Biochemist: How does a helical minibinder grip a site that mixes polar strand backbone with greasy side chains, when every polar group it buries must give up water? The target is sporulation protein YabP from Desulfitibacter.

Its sequence is: MDHFKGHILEVKDRKIVKVTGVKHVISYDDKEIVLETSMGDLIIRGSDLNINSLNLEDGSLQVIGLAENLLYSEEAGARRKNFIKRILK

The starting binder is: SEEEEETRRAIARLKAMLARVREIGRRALAGEDVEEAKRELRELRREVEREAARWKRIAEERGGATPLQTQLLALIDILAYWIGEYLRMLN

Co-folded model of the target and the binder:
Amino acid sequence: MDHFKGHILEVKDRKIVKVTGVKHVISYDDKEIVLETSMGDLIIRGSDLNINSLNLEDGSLQVIGLAENLLYSEEAGARRKNFIKRILK
Amino acid sequence: SEEEEETRRAIARLKAMLARVREIGRRALAGEDVEEAKRELRELRREVEREAARWKRIAEERGGATPLQTQLLALIDILAYWIGEYLRMLN
Repeated sequence: MDHFKGHILEVKDRKIVKVTGVKHVISYDDKEIVLETSMGDLIIRGSDLNINSLNLEDGSLQVIGLAENLLYSEEAGARRKNFIKRILK
Repeated sequence: SEEEEETRRAIARLKAMLARVREIGRRALAGEDVEEAKRELRELRREVEREAARWKRIAEERGGATPLQTQLLALIDILAYWIGEYLRMLN
């Protein structure tokens, strides 16, 4: 039982990824899920990825599938915000 | 099932709405019809809020969201996020 209020990333058997501190789901498909968390953007890459449960009121989310990469990226967050601010061609 | 088919139709509708939101945002950031874009985005935000309330209630009455309903709720959050960001940037 987890009572920690911050951001936690738990990976079980590379098949279940539990995340807390989630502010928003930024994008989502079966190969990549991008989350804005209290500790920055988290990119989950893999195969057959699905969000199995989601509660944005408490900031919790569970991903199932095969996890291949778990990446915290300040560059991805900065690119996302810069993209929003810029005209694309 | 009928419930699953309704959920899939809602997902398809929201995906189309996301494509529309992106196009409105892109055009408006290029300086084209900014006030119209803001009006359309605010209308879409209200629609997303209604969908969020509807599907959250459906999941609550069921005792929890199905996997497909969870995907739908995630899509709703994606929409709400991008509409909010475009409106913030256009101010």

Structural biologist: The binder begins with its third helix against the target strands around Val25 and Asn52. All effects on binding here are estimated from computed structures, and none has been tested experimentally.

Biochemist: What comes of the first step, I78Y with Y81D?

Structural biologist: The pair is expected to reduce affinity. In helix 3, binder Ile78 rests on target Val25, Ile26 and Ser27, while binder Tyr81 lies against target His24 and Ile26 and hydrogen-bonds to Arg80. The variant cannot be placed reliably, and neither swap can be blamed alone.

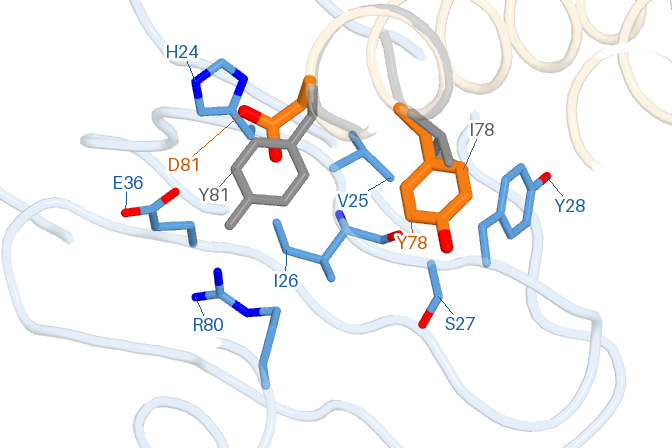
I78Y and Y81D overlaid on the earlier pose near target Val25, Ile26 and Arg80, with old side chains gray, new ones orange and target residues blue. Dashes in these pictures mark polar contacts in a single prediction; only those that persist from model to model count as bonds in the text.

Biochemist: And I78S alone?

Structural biologist: It is predicted to be harmless, with no clear gain, so the start remains the running best. Serine trades isoleucine's packing for a hydrogen bond to the backbone of target Ile26, apparently an even exchange.

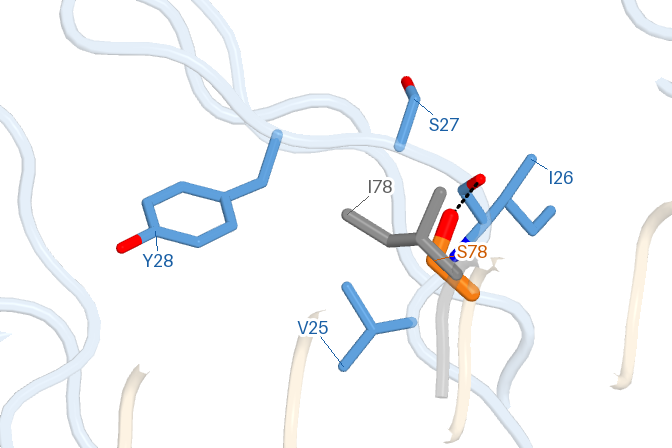
I78S beside target Val25, Ile26 and Ser27.

Biochemist: What about T70S, earlier in that helix?

Structural biologist: A large predicted gain makes this the running best. Threonine sits against target Ile51, Asn52 and Ser53; serine keeps the Ser53 contact and hydrogen-bonds to the Leu54 backbone. Binder Pro67 now meets target Asn52, and binder Gln71 touches target Ile51 and bonds to its backbone, though binder Ala74 leaves target Tyr28. Removing a methyl group may let the helix settle better against the strand.

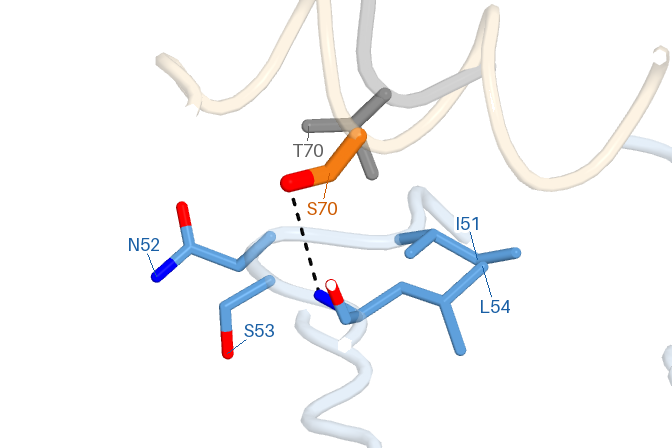
T70S beside target Ile51 through Leu54.

Biochemist: How does S70N compare?

Structural biologist: It is predicted to be harmful. Asparagine bonds to the backbone of target Asn52 instead of Leu54, and the new contacts of binder Pro67 and Gln71 disappear.

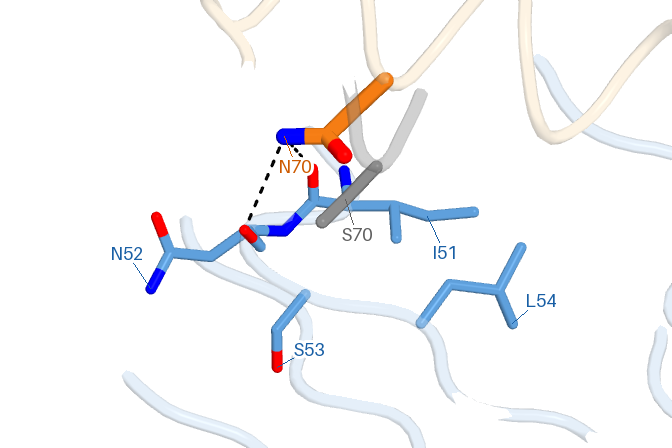
S70N near target Asn52 and Leu54.

Biochemist: Suppose S70R, Q71E, L73F and Y81L come together?

Structural biologist: They are expected to reduce affinity greatly. Binder Ser70, Gln71 and Tyr81 all supply hydrogen bonds in the running best, while Leu73 only grazes target Leu54. No dependable bound arrangement emerges for the variant, and the individual effects cannot be separated.

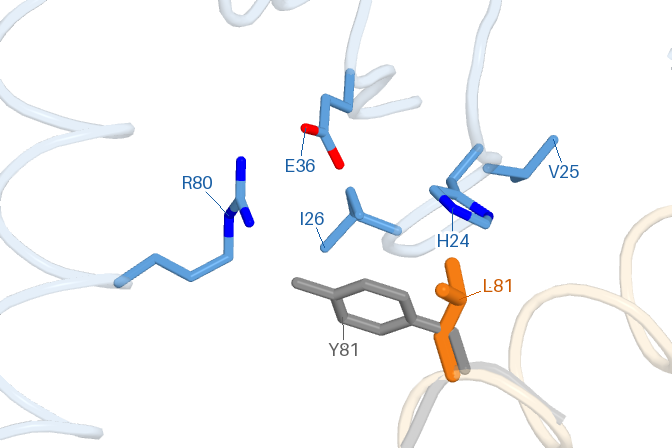
Y81L overlaid on the earlier pose near target His24, Ile26 and Arg80.

Biochemist: What does P67L do?

Structural biologist: It brings a predicted loss. Like proline, leucine touches target Asn52, but binder Gln71 loses its hold on target Ile51. Proline's rigid ring may help position this end of helix 3.

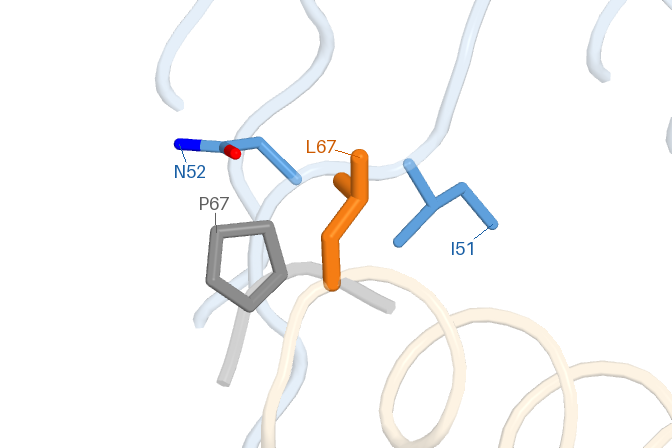
P67L beside target Ile51 and Asn52.

Biochemist: And S70F?

Structural biologist: That is expected to reduce affinity. Phenylalanine spreads over target Asn52, Ser53 and Leu54, but its ring cannot replace serine's hydrogen bond. Binder Pro67 also parts from target Asn52, and binder Gln71 from target Ile51.

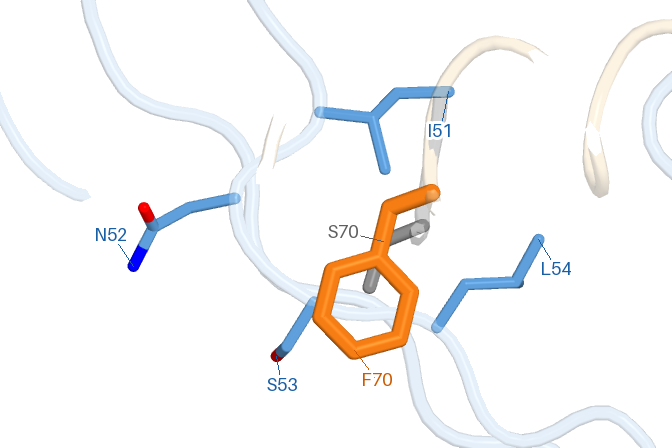
S70F with target Asn52, Ser53 and Leu54.

Biochemist: What about a polar ring, S70H?

Structural biologist: It too is predicted to be harmful. Histidine covers the same target residues as phenylalanine and retains the bond to the Leu54 backbone, so the contacts alone do not explain the loss.

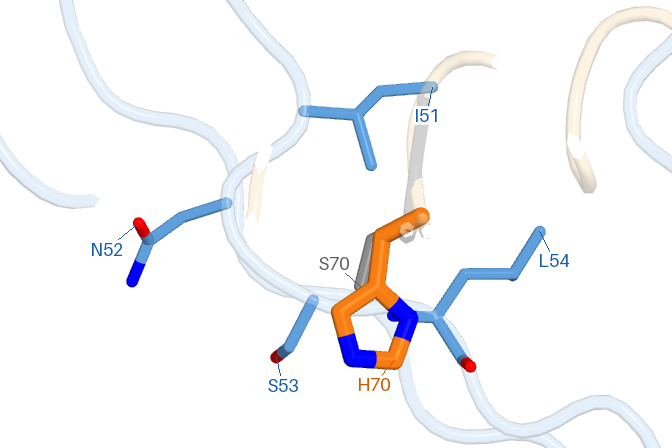
S70H near target Asn52, Ser53 and Leu54.

Biochemist: How does S70Q fare?

Structural biologist: The predicted loss is large. Glutamine keeps the bond to target Leu54, but binder Pro67 and Gln71 lose the contacts gained with serine, and binder Ala74 returns to target Tyr28. The longer side chain may push the helix back toward its starting position.

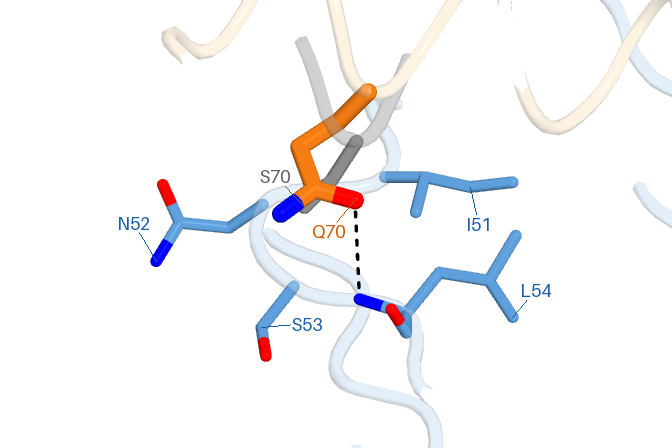
S70Q alongside target Ile51 through Leu54.

Biochemist: What happens with I78W?

Structural biologist: It is expected to reduce affinity sharply. Isoleucine fits against target Val25, Ile26 and Ser27, whereas the tryptophan variant has no trustworthy placement. The indole is probably too bulky to sit against this strand.

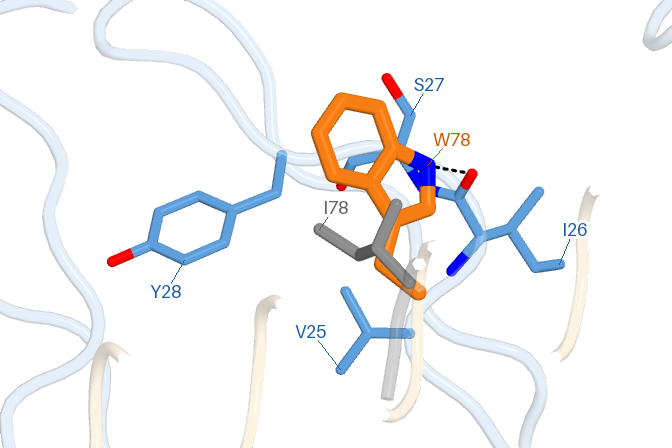
I78W with target Val25 through Tyr28.

Biochemist: And Q71N?

Structural biologist: This swap is predicted to be harmful. Asparagine keeps the bond to the target Ile51 backbone and adds bonds to target Tyr28 and Asn50, but loses glutamine's packing against Ile51. Extra hydrogen bonds may not repay the shorter reach.

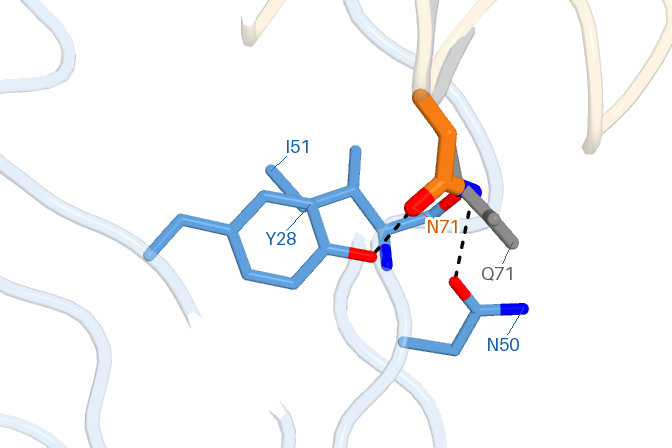
Q71N among target Tyr28, Asn50 and Ile51.

Biochemist: What does I78S do now that the binder carries Ser70?

Structural biologist: Here it is expected to enhance affinity, and it joins the running best. Serine again exchanges packing for a bond to the target Ile26 backbone. Binder Asp77 gains contact with target His24, binder Tyr81 switches its bond from target Arg80 to Arg79, and binder Gln71 loses its bond to target Ile51. The swap's value evidently depends on binder position 70, perhaps because the two serines seat the helix together.

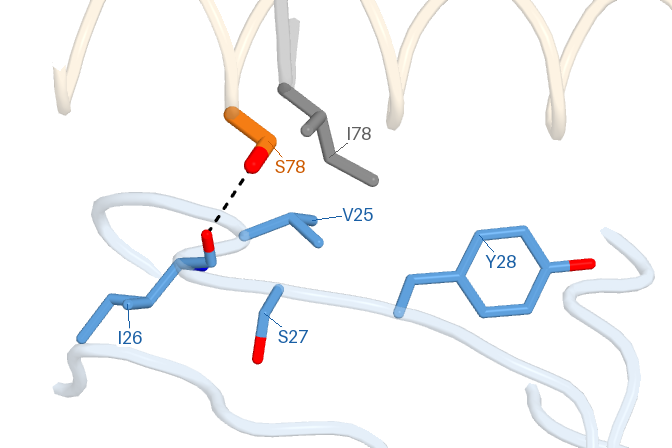
I78S next to target Val25, Ile26 and Ser27.

Biochemist: What about R26A, W82V, E85S and Y86V in one step?

Structural biologist: The set is predicted to be helpful and is carried forward. In helix 1, binder Ala26 only brushes target Leu88, where arginine makes fuller contact. In helix 3, binder Val82 gives up tryptophan's bond to the target Ile26 backbone and its contact with Phe83. Binder Ser85 meets target Ile84, whereas glutamate skims Arg80, and binder Val86 rests on target Leu88 instead of tyrosine's partners, Phe83 and Ile87.

Binder Ser78 also gains target Val25, binder Met89 reaches target Lys85, and binder Tyr81 returns to target Arg80. Smaller side chains may let the target's helix repack, but no single swap earns the credit.

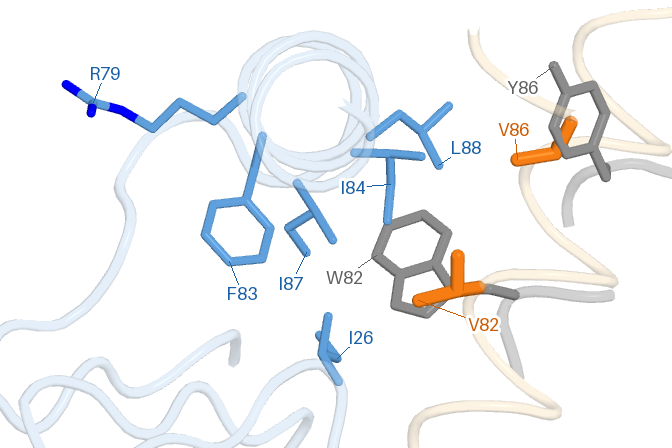
W82V and Y86V near target Ile26, Phe83, Ile84 and Leu88.

Biochemist: And L29I, P67I, D77R and S78G together?

Structural biologist: They give a large predicted loss. In the running best, binder Leu29 and Pro67 touch target Leu88 and Asn52 respectively, while binder Asp77 and Ser78 hydrogen-bond along target His24, Val25 and Ile26. Disrupting that network is a plausible cause, but the swaps are entangled and the modelled complex is too uncertain to tell.

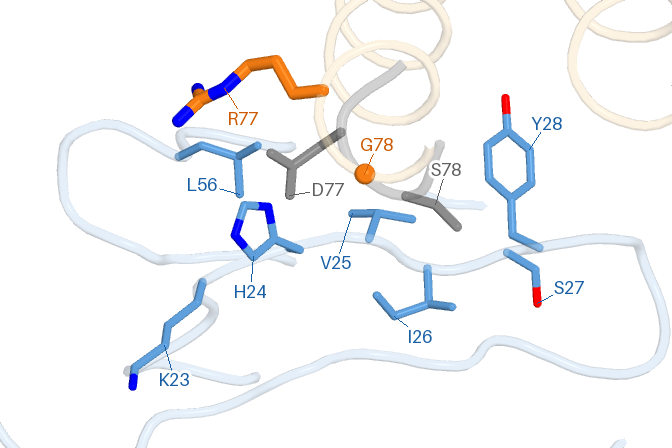
D77R and S78G with target His24, Val25, Ile26 and Leu56.

Biochemist: What does S70D bring?

Structural biologist: It is predicted to be very harmful. Aspartate preserves serine's contacts with target Ser53 and Leu54, binder Ala74 gains target Ile51, and binder Glu60 is no longer near the like charge of target Glu57. None of that explains the loss, though partly burying a carboxylate could be costly.

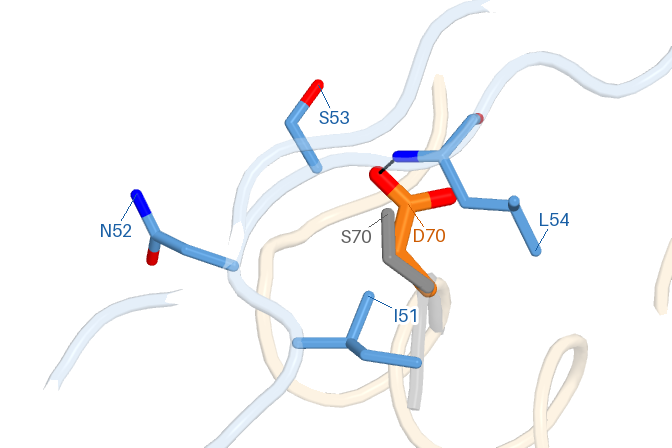
S70D beside target Ser53 and Leu54.

Biochemist: How about M89L, near the end of helix 3?

Structural biologist: Predicted affinity is essentially unchanged, so the running best keeps methionine. Both side chains touch target Ile84. Leucine exchanges target Lys85 for Lys81, while binder Leu29 picks up that Lys85.

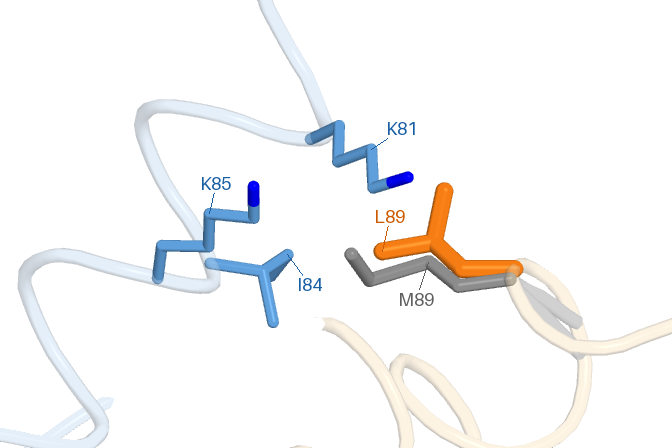
M89L near target Lys81, Ile84 and Lys85.

Biochemist: And M89L combined with A59V?

Structural biologist: The pair is expected to enhance affinity and becomes the running best. Leucine makes the same exchange as before, and binder Ala74 loses target Tyr28. Since M89L alone is neutral, A59V appears to make the difference, at least alongside leucine. Neither alanine nor valine at this helix 2 position touches the target consistently, so the effect may run through the binder's own fold.

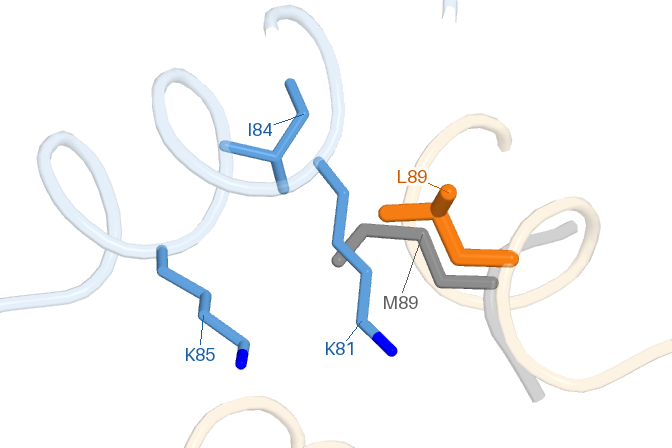
M89L, from the paired swap, near target Lys81, Ile84 and Lys85.

Biochemist: What comes of L79A?

Structural biologist: It yields a predicted gain and is kept. Neither residue at this helix 3 position has a lasting target contact, but binder Ala74 and Leu75 now lean on target Tyr28. Trimming the side chain may let the helix shift.

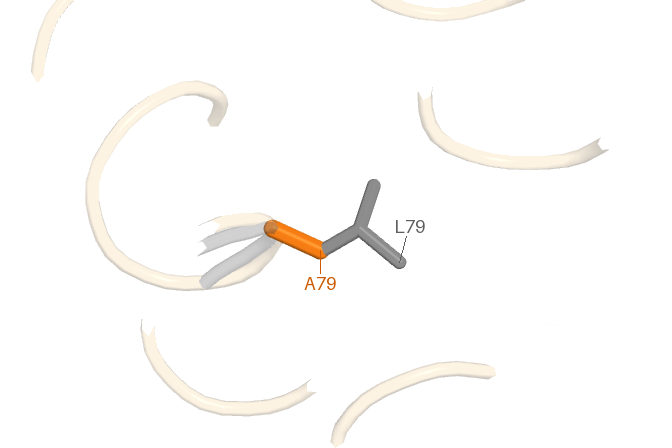
L79A in the binder, with no target residue close enough to show.

Biochemist: Which design comes out best overall?

Structural biologist: This last one, with a large predicted gain over the start and a confidently modelled interface. It carries R26A, A59V, T70S, I78S, L79A, W82V, E85S, Y86V and M89L.

Its sequence is: SEEEEETRRAIARLKAMLARVREIGARALAGEDVEEAKRELRELRREVEREAARWKRIVEERGGATPLQSQLLALIDSAAYVIGSVLRLLN

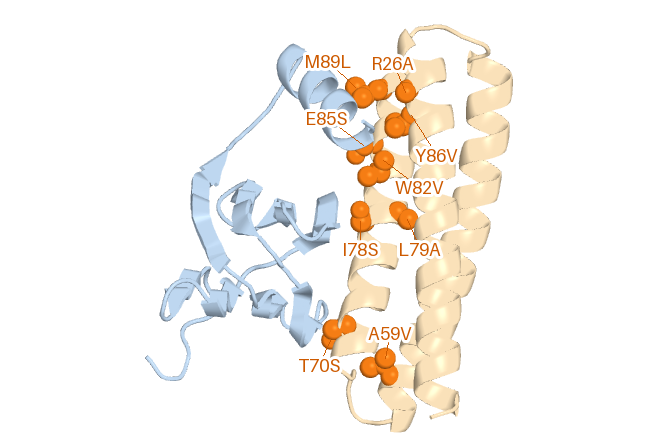
The final complex, with the target pale blue, the binder pale orange and side chains that differ from the start as orange spheres.

Biochemist: So what does this target want from a binder?

Structural biologist: The predictions favor a helix that offers small hydroxyl side chains to strand backbone: binder Ser70 for target Leu54 and, with that in place, binder Ser78 for target Ile26. They prefer proline to leucine at binder position 67, and glutamine to asparagine at 71, beside target Tyr28 and Asn50. Binder Asp77 bonds to target His24 and Val25, and binder Tyr81 to target Arg80, although neither is varied alone.

Against the target's helix, the favored set includes binder Ser85, Val86 and Leu89, small or aliphatic residues that cover target Ile84 and Leu88. Binder Val59 and Ala79 seem to help indirectly. The predictions argue against anything larger than serine at 70, against a bulky aromatic at 78, and against assuming that more hydrogen bonds make a better design.